Designing a minibinder for a viral baseplate protein

The target is a baseplate protein from a viral metagenome.

Target sequence: MMTRIYVGDVGTRIEVDTGADLTEAENALLKVKVFRQEDKWTTFTAYMDWLAIVQEPPEDGVIGHVVIAGELTEPGEYSINACVNFEDGSFYTGETAKLTVSRLFE

Starting binder sequence: MSEREAQKYYFALQILRVIIRQFIAGGEELSEETKKLFRKYIKKYPELREELRKEFGDAAEELIKEVFEEEQ

A model of the two together, with the target as the first chain:
Amino acid sequence: MMTRIYVGDVGTRIEVDTGADLTEAENALLKVKVFRQEDKWTTFTAYMDWLAIVQEPPEDGVIGHVVIAGELTEPGEYSINACVNFEDGSFYTGETAKLTVSRLFE
Amino acid sequence: MSEREAQKYYFALQILRVIIRQFIAGGEELSEETKKLFRKYIKKYPELREELRKEFGDAAEELIKEVFEEEQ
């Protein structure tokens, strides 16, 4: 059922359900870690931030992101956490979401 | 600056960095939501304009000019 995501894709829409009411959110980011095992002794790890756009209505807790060029350049397992600052100074980290980015023909 | 305010400031800076990198990459036009975020944080933290100019050069100034000149 899940749509496959490939290296170099642009415009893919990703939604992250934070489980929190985001009405009072001041700002947010999606923190992303890319991981893959290159071979028995070698791994690849990288970190990046993705824009987090709170979806309407904000009380539903959904953050959207539309993938831009340069964000899906590496194959591997992408682990994503929404990190949200609220107006009252509280800080919330959503559960880790996972997605796989594949090379063509794999 | 309190720890809470420092964290919000750091996130704003990271958001601005992501947007400028998207602008430099040039593949797609920045969405209106993205431009709104950029304007919001440059207005809220005007000192970040110089930090971004140091990091990204003229691209930062070009984006700032573009998003504020498009504001109606």
């Amino acid at each position: 059922m899940m749509t496959r995501i490939y290296v170099g894709d642009v415009g893919t829409r990703i939604e992250v359900d934070t489980g929190a009411d985001l009405t009072e959110a001041e700002n947010a980011l999606l923190k992303v870690k890319v991981f893959r095992q290159e071979d028995k002794w070698t791994t690849f790890t990288a970190y990046m931030d993705w824009l987090a756009i709170v979806q309407e209505p904000p009380e539903d807790g959904v953050i959207g992101h539309v993938v831009i060029a340069g964000e899906l350049t590496e194959p591997g397992e992408y682990s994503i956490n929404a990190c949200v600052n609220f107006e009252d100074g509280s800080f919330y980290t959503g559960e880790t979401a996972k997605l796989t980015v594949s090379r063509l023909f794999e | 600056m309190s720890e809470r305010e420092a964290q919000k400031y750091y996130f704003a800076l990271q958001i601005l960095r992501v947007i400028i990198r998207q602008f430099i990459a040039g593949g797609e036009e920045l969405s209106e939501e993205t431009k709104k975020l950029f304007r919001k944080y440059i207005k809220k933290y005007p000192e970040l304009r110089e930090e971004l100019r140091k990091e990204f050069g003229d691209a930062a100034e070009e984006l700032i000019k573009e998003v504020f000149e498009e504001e109606q």

Every structure and outcome described here is a computed prediction, and none has been confirmed by experiment.

1. Problem: Quick sanity check on K8Y, in the binder's first helix: predicted gain, loss, or wash? Solution: Loss. Binder K8 forms a salt bridge with target E26, rests against target N85 and makes hydrogen bonds with target N27, F86 and E87. With tyrosine, the binder cannot be placed on the target with confidence, so there are no new contacts to interpret. The starting design remains the parent sequence, the best so far, on which the next edit is made.

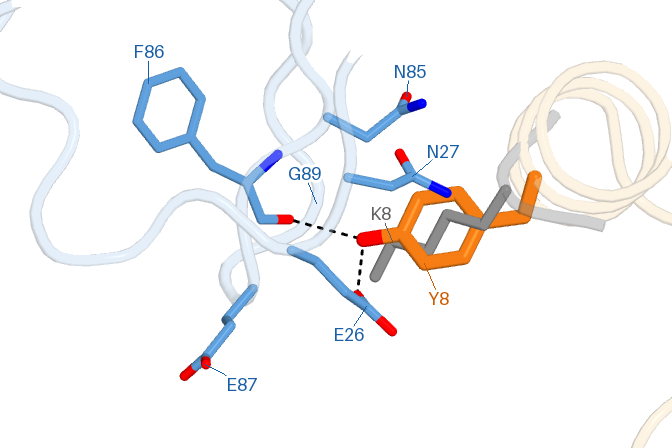
K8Y near target E26, N27 and N85, with the old side chain in gray, the new one in orange and target residues in blue. These views use one predicted model apiece and draw its polar contacts as dashes; the text counts only contacts that most of the models share.

2. Problem: Could I trouble you to assess whether Q7E/I15M, both in the first helix, makes a better or a worse predicted binder? Solution: A far worse one. In the parent sequence, Q7 hydrogen bonds to target N85 and lies against target F91, while binder I15 meets target L29. The variant has no reliable binding arrangement, and the effect of the added charge cannot be separated from that of the longer hydrophobic side chain. Both edits are dropped.

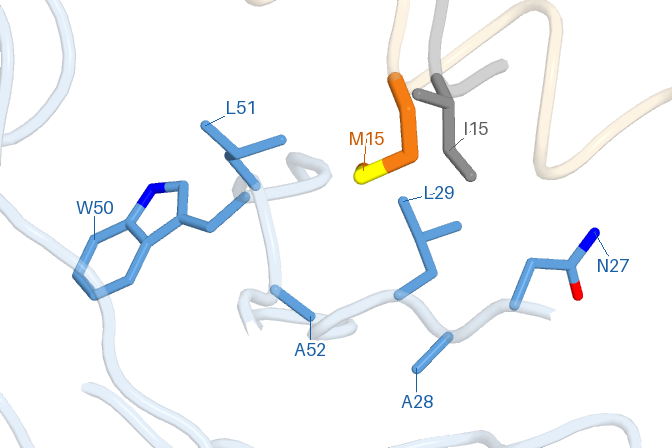
I15M beside target N27, A28, L29 and L51.

3. Problem: What is the expected affinity change for Q14I/V18H, in the first helix? Solution: A decrease. Binder I14 touches target L29 as the glutamine does, while binder H18 keeps valine's contact with target D49 but loses target L51. Giving up that hydrophobic contact may be the cost, although neither edit is tested alone. The parent sequence stands.

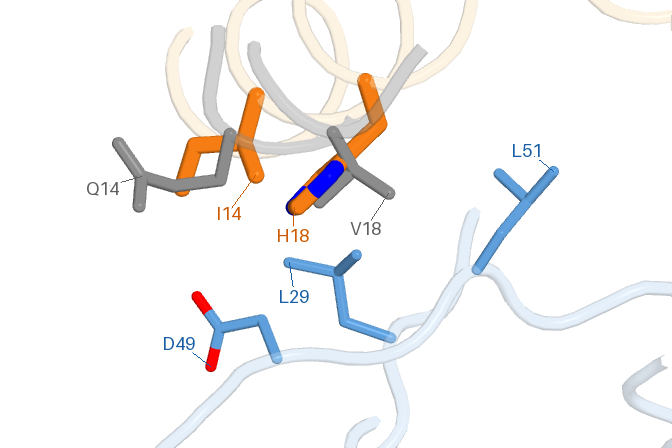
Q14I/V18H with target L29, D49 and L51.

4. Problem: Is K8E, in the first helix, a predicted gain, loss, or wash? Solution: Gain. The glutamate gives up lysine's salt bridge and hydrogen bonds, finds no lasting partner, and the binder shifts. Binder R4 leaves target G89, and binder Q7 leaves target N85 and F91. In exchange, binder I15 reaches target N27, and binder V18 reaches target L29 and W50. The benefit plausibly comes from this new seating, which trades several polar contacts for more hydrophobic packing. K8E joins the parent sequence.

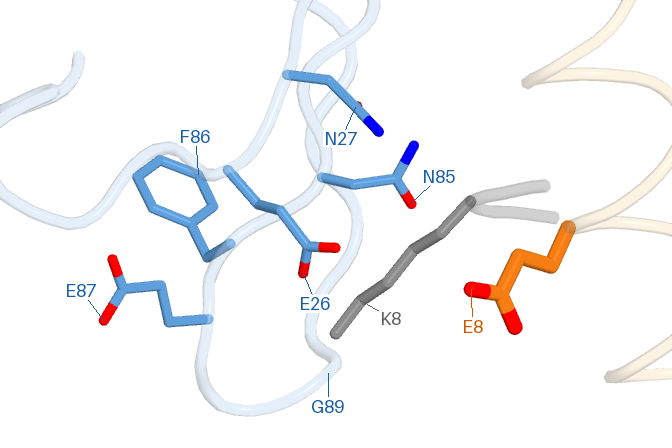
K8E with target E26, N27, N85 and E87.

5. Problem: Does Q7A, in the first helix, make a better or a worse predicted binder? Solution: Neither; it stays comparable. Since the shift, binder Q7 has no stable hold on the target, and alanine has none either, so shortening this side chain appears to remove little. The edit is not kept.

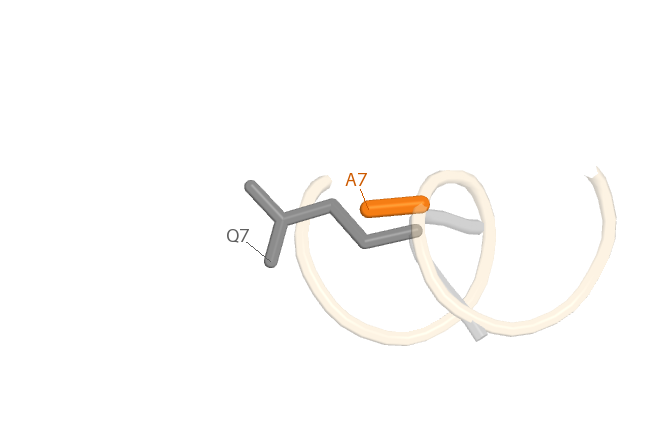
Q7A, with no target residue near enough to be drawn.

6. Problem: What is the expected affinity change for L37K, in the second helix? Solution: A decrease. Both leucine and lysine lie against target N27, and the variant even adds contacts from binder R4 to target G89 and from binder F11 to target A28. The contacts therefore do not explain the result, though a charge may be costly in a spot that suits leucine. L37 stays.

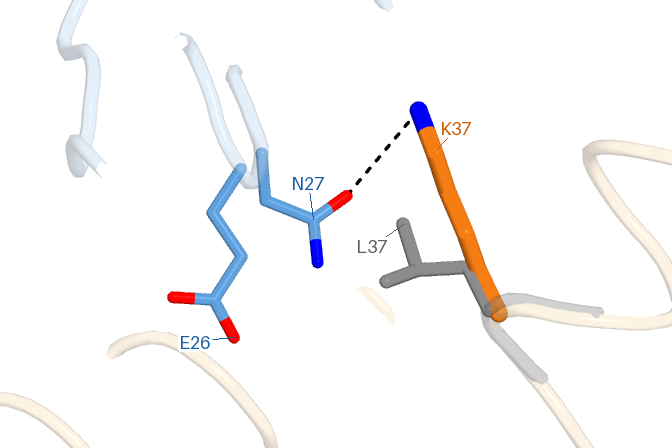
L37K next to target E26 and N27.

7. Problem: Quick check on Q14M, in the first helix: predicted gain, loss, or wash? Solution: Wash. Binder Q14 only grazes target L29 and D49. Methionine settles more fully against that leucine, and binder R4 gains a hydrogen bond to the backbone of target G89, yet these additions bring no clear advantage. The parent sequence keeps Q14.

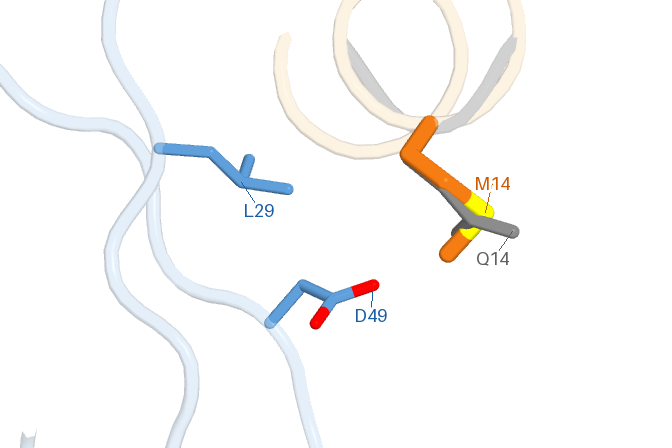
Q14M alongside target L29 and D49.

8. Problem: Could you assess whether E28F, in the loop after the first helix, makes a better or a worse predicted binder? Solution: A worse binder. Binder E28 just brushes target V66, whereas phenylalanine spreads over target V10, G11, V66 and I68. Binder Q14 also gains a hydrogen bond to target D49. An aromatic ring on a hydrophobic patch looks like a good match, so the contacts leave this loss unexplained. The edit is discarded.

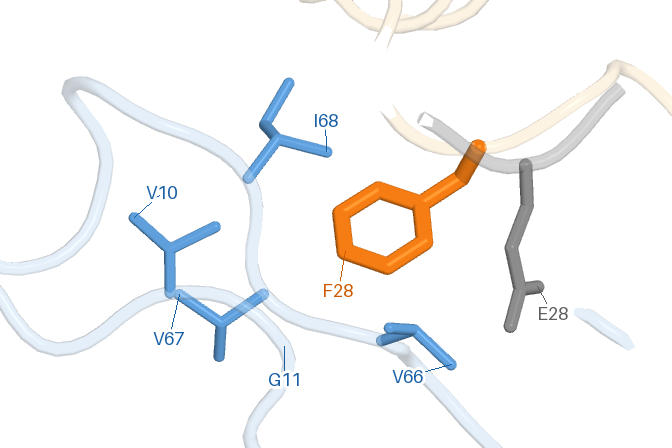
E28F with target V10, G11, V66 and I68.

9. Problem: How is affinity expected to change with K40Y, in the second helix? Solution: A large decrease. Binder K40 forms a salt bridge with target E26, which uncharged tyrosine cannot reproduce, and the variant has no dependable position on the target. With binder K8 already replaced, this charge pair is probably an important anchor. K40 is retained.

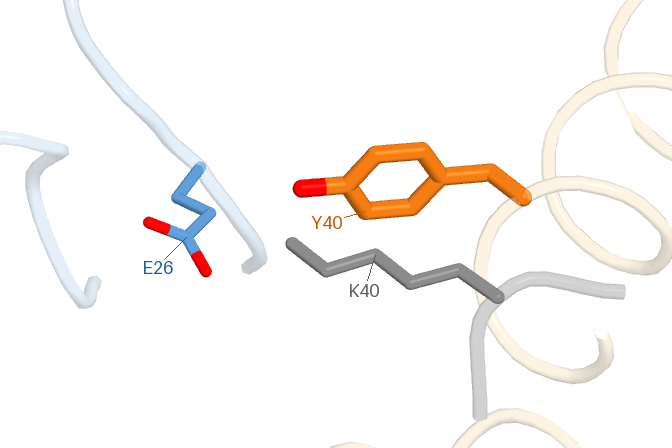
K40Y and target E26.

10. Problem: Quick sanity check on V18E, in the first helix: predicted gain, loss, or wash? Solution: A large loss. Binder V18 nestles among target L29, D49, W50 and L51. Glutamate loses target L29 and W50 and brings its negative charge close to target D49 and E71. Repulsion and poorer packing likely outweigh a new hydrogen bond from binder R4 to the backbone of target G89. The parent sequence is unchanged.

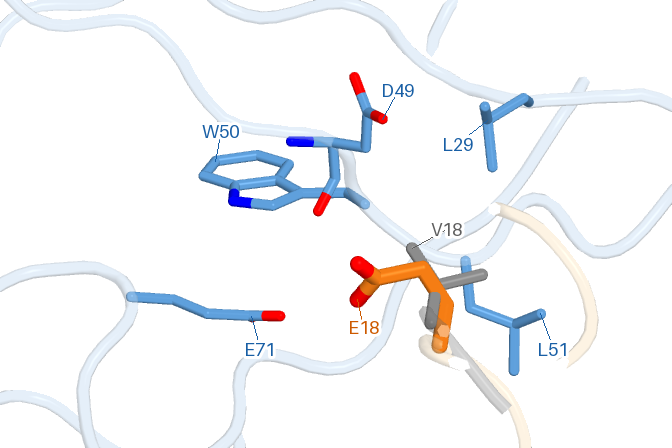
V18E among target L29, D49, W50, L51 and E71.

11. Problem: Could I trouble you to assess whether R4K/V18A, both in the first helix, makes a better or a worse predicted binder? Solution: A better binder. Binder K4 skims target G89, where arginine has no lasting contact, and binder A18 keeps only target L51 from valine's partners. Elsewhere, binder F11 gains target A28, binder I15 gains target L29, and binder R21 hydrogen bonds to the backbone of target D49. The smaller alanine may let the helix settle closer, but the credit cannot be divided between the edits. Both enter the parent sequence.

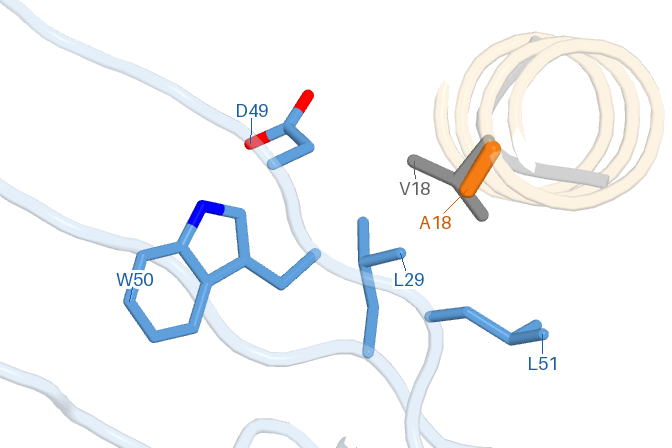
V18A with target L29, D49, W50 and L51.

12. Problem: What is the expected affinity change for Y41N, in the second helix? Solution: A decrease. Asparagine hydrogen bonds to target N27, as tyrosine does, and binder F11, I15 and K40 add contacts with target F91, A28 and the E26 backbone, respectively. Nothing there accounts for the drop; perhaps the ring's bulk or reach helps to position the helix. Y41 stays.

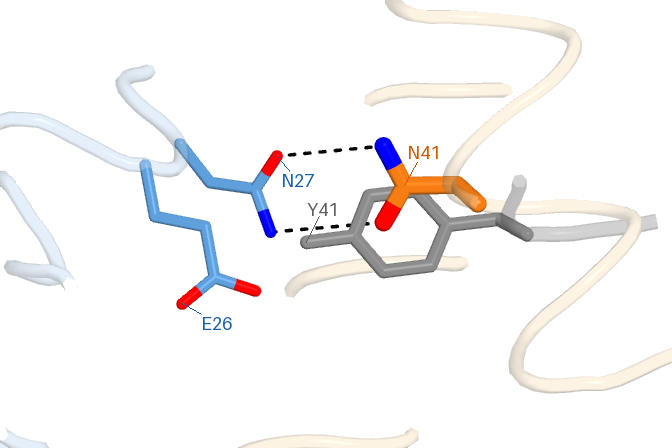
Y41N near target E26 and N27.

13. Problem: Is Q7A/G26Y, in the first helix and the following loop, a predicted gain, loss, or wash? Solution: Loss. Binder position 7 has no steady partner either way. Unlike glycine, binder Y26 lies on target V66 and I68 and hydrogen bonds to the backbone of target V67, while binder Q22 gains a hydrogen bond to the backbone of target V66. These additions do not explain the loss. Q7A alone is neutral in step 5, on an earlier parent sequence, which hints that the loop prefers glycine's flexibility. Neither edit is kept.

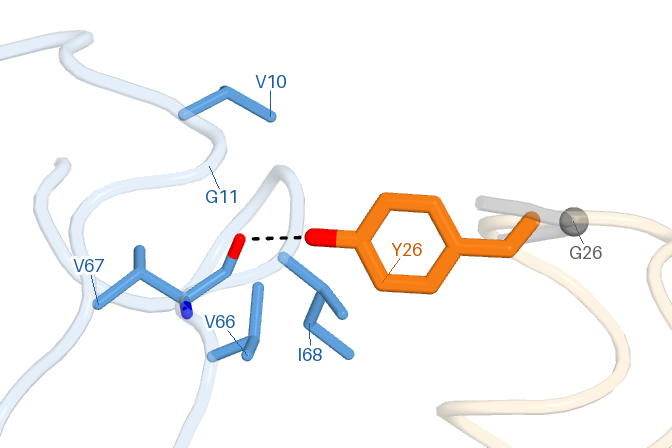
G26Y beside target V66, V67 and I68.

14. Problem: Does F11N, in the first helix, make a better or a worse predicted binder? Solution: A worse binder. The ring of binder F11 covers target N27, A28, L29 and C83, while asparagine offers only a hydrogen bond to target N27. That polar link apparently cannot replace broad packing on these strands. The parent sequence keeps F11.

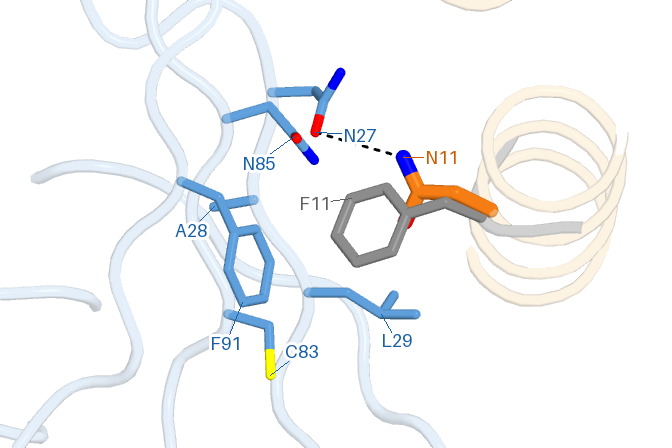
F11N with target N27, A28, L29 and C83.

15. Problem: What is the expected affinity change for A18E, in the first helix? Solution: A large decrease. Glutamate keeps alanine's contact with target L51 and adds target D49, but its charge again sits near target D49 and E71. Binder I15 loses target L29, and binder R21 loses its hydrogen bond to the target backbone. Together with step 10, this suggests that the acidic surroundings repel glutamate, whichever residue it replaces. A18 stays.

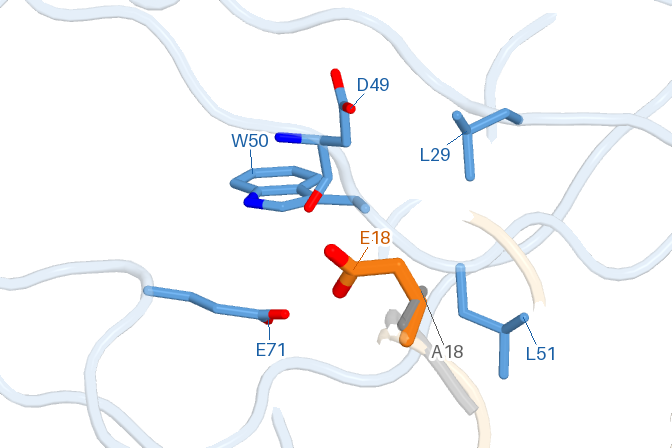
A18E near target D49, L51 and E71.

16. Problem: Quick check on F11V, in the first helix: predicted gain, loss, or wash? Solution: Loss. Valine makes only glancing contact with target N27 and N85, giving up the ring's packing across target N27, A28, L29 and C83. Since both a polar and a hydrophobic smaller residue fall short, size and shape seem to matter here. The edit is dropped.

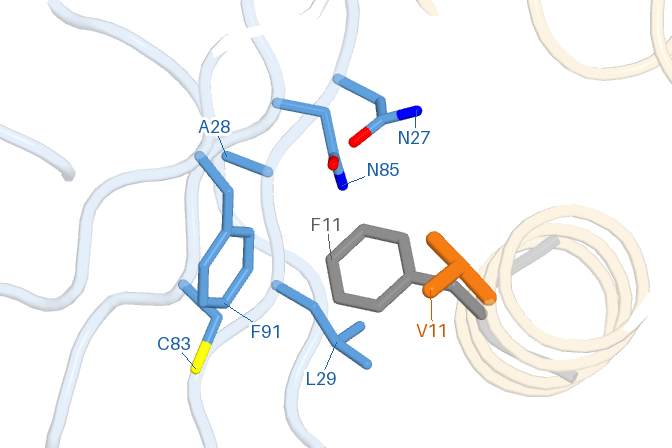
F11V with target N27, L29, C83 and N85.

The best design overall is the parent sequence from step 11, which carries R4K/K8E/V18A. It is predicted to bind far better than the starting design, and its interface is modelled with confidence.

Final binder sequence: MSEKEAQEYYFALQILRAIIRQFIAGGEELSEETKKLFRKYIKKYPELREELRKEFGDAAEELIKEVFEEEQ

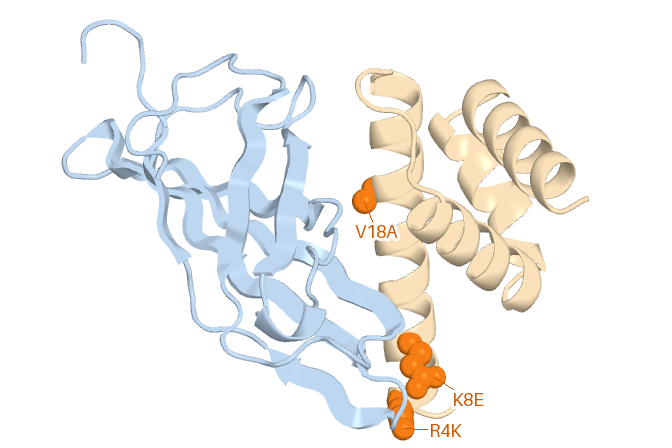
The whole final complex, with the target in pale blue, the binder in pale orange and the side chains of R4K/K8E/V18A as orange spheres.

The predictions favor a binder whose first helix lies across target N27, A28, L29 and L51. Binder position 11 does best with a large aromatic side chain, which also reaches target C83. Beside it, binder Q14 and I15 rest on target L29, and methionine is tolerated at position 14. Binder position 18 suits a small nonpolar residue against target L51, with alanine, tested together with R4K, in the best design. Farther along, binder R21 hydrogen bonds to the backbone of target D49, while binder Q22 and A25 meet target L51 and I68, respectively.

Around this core, the predictions favor keeping several polar anchors. Binder E28 in the loop forms a salt bridge with target R13 in the final complex. In the second helix, the positive charge of binder K40 pairs with target E26, and binder Y41 hydrogen bonds to target N27, against which binder L37 also packs. At binder position 8, glutamate is preferred to lysine or tyrosine, apparently for the way the binder then sits, since it has no steady contact of its own.

The predictions argue most strongly against an acid at binder position 18, near target D49 and E71, against replacing K40 with tyrosine, and against Q7E/I15M in the starting design. They also disfavor shrinking binder F11 or Y41, placing lysine at position 37, and the variants with aromatic rings in the loop, where extra contacts come with weaker predicted binding.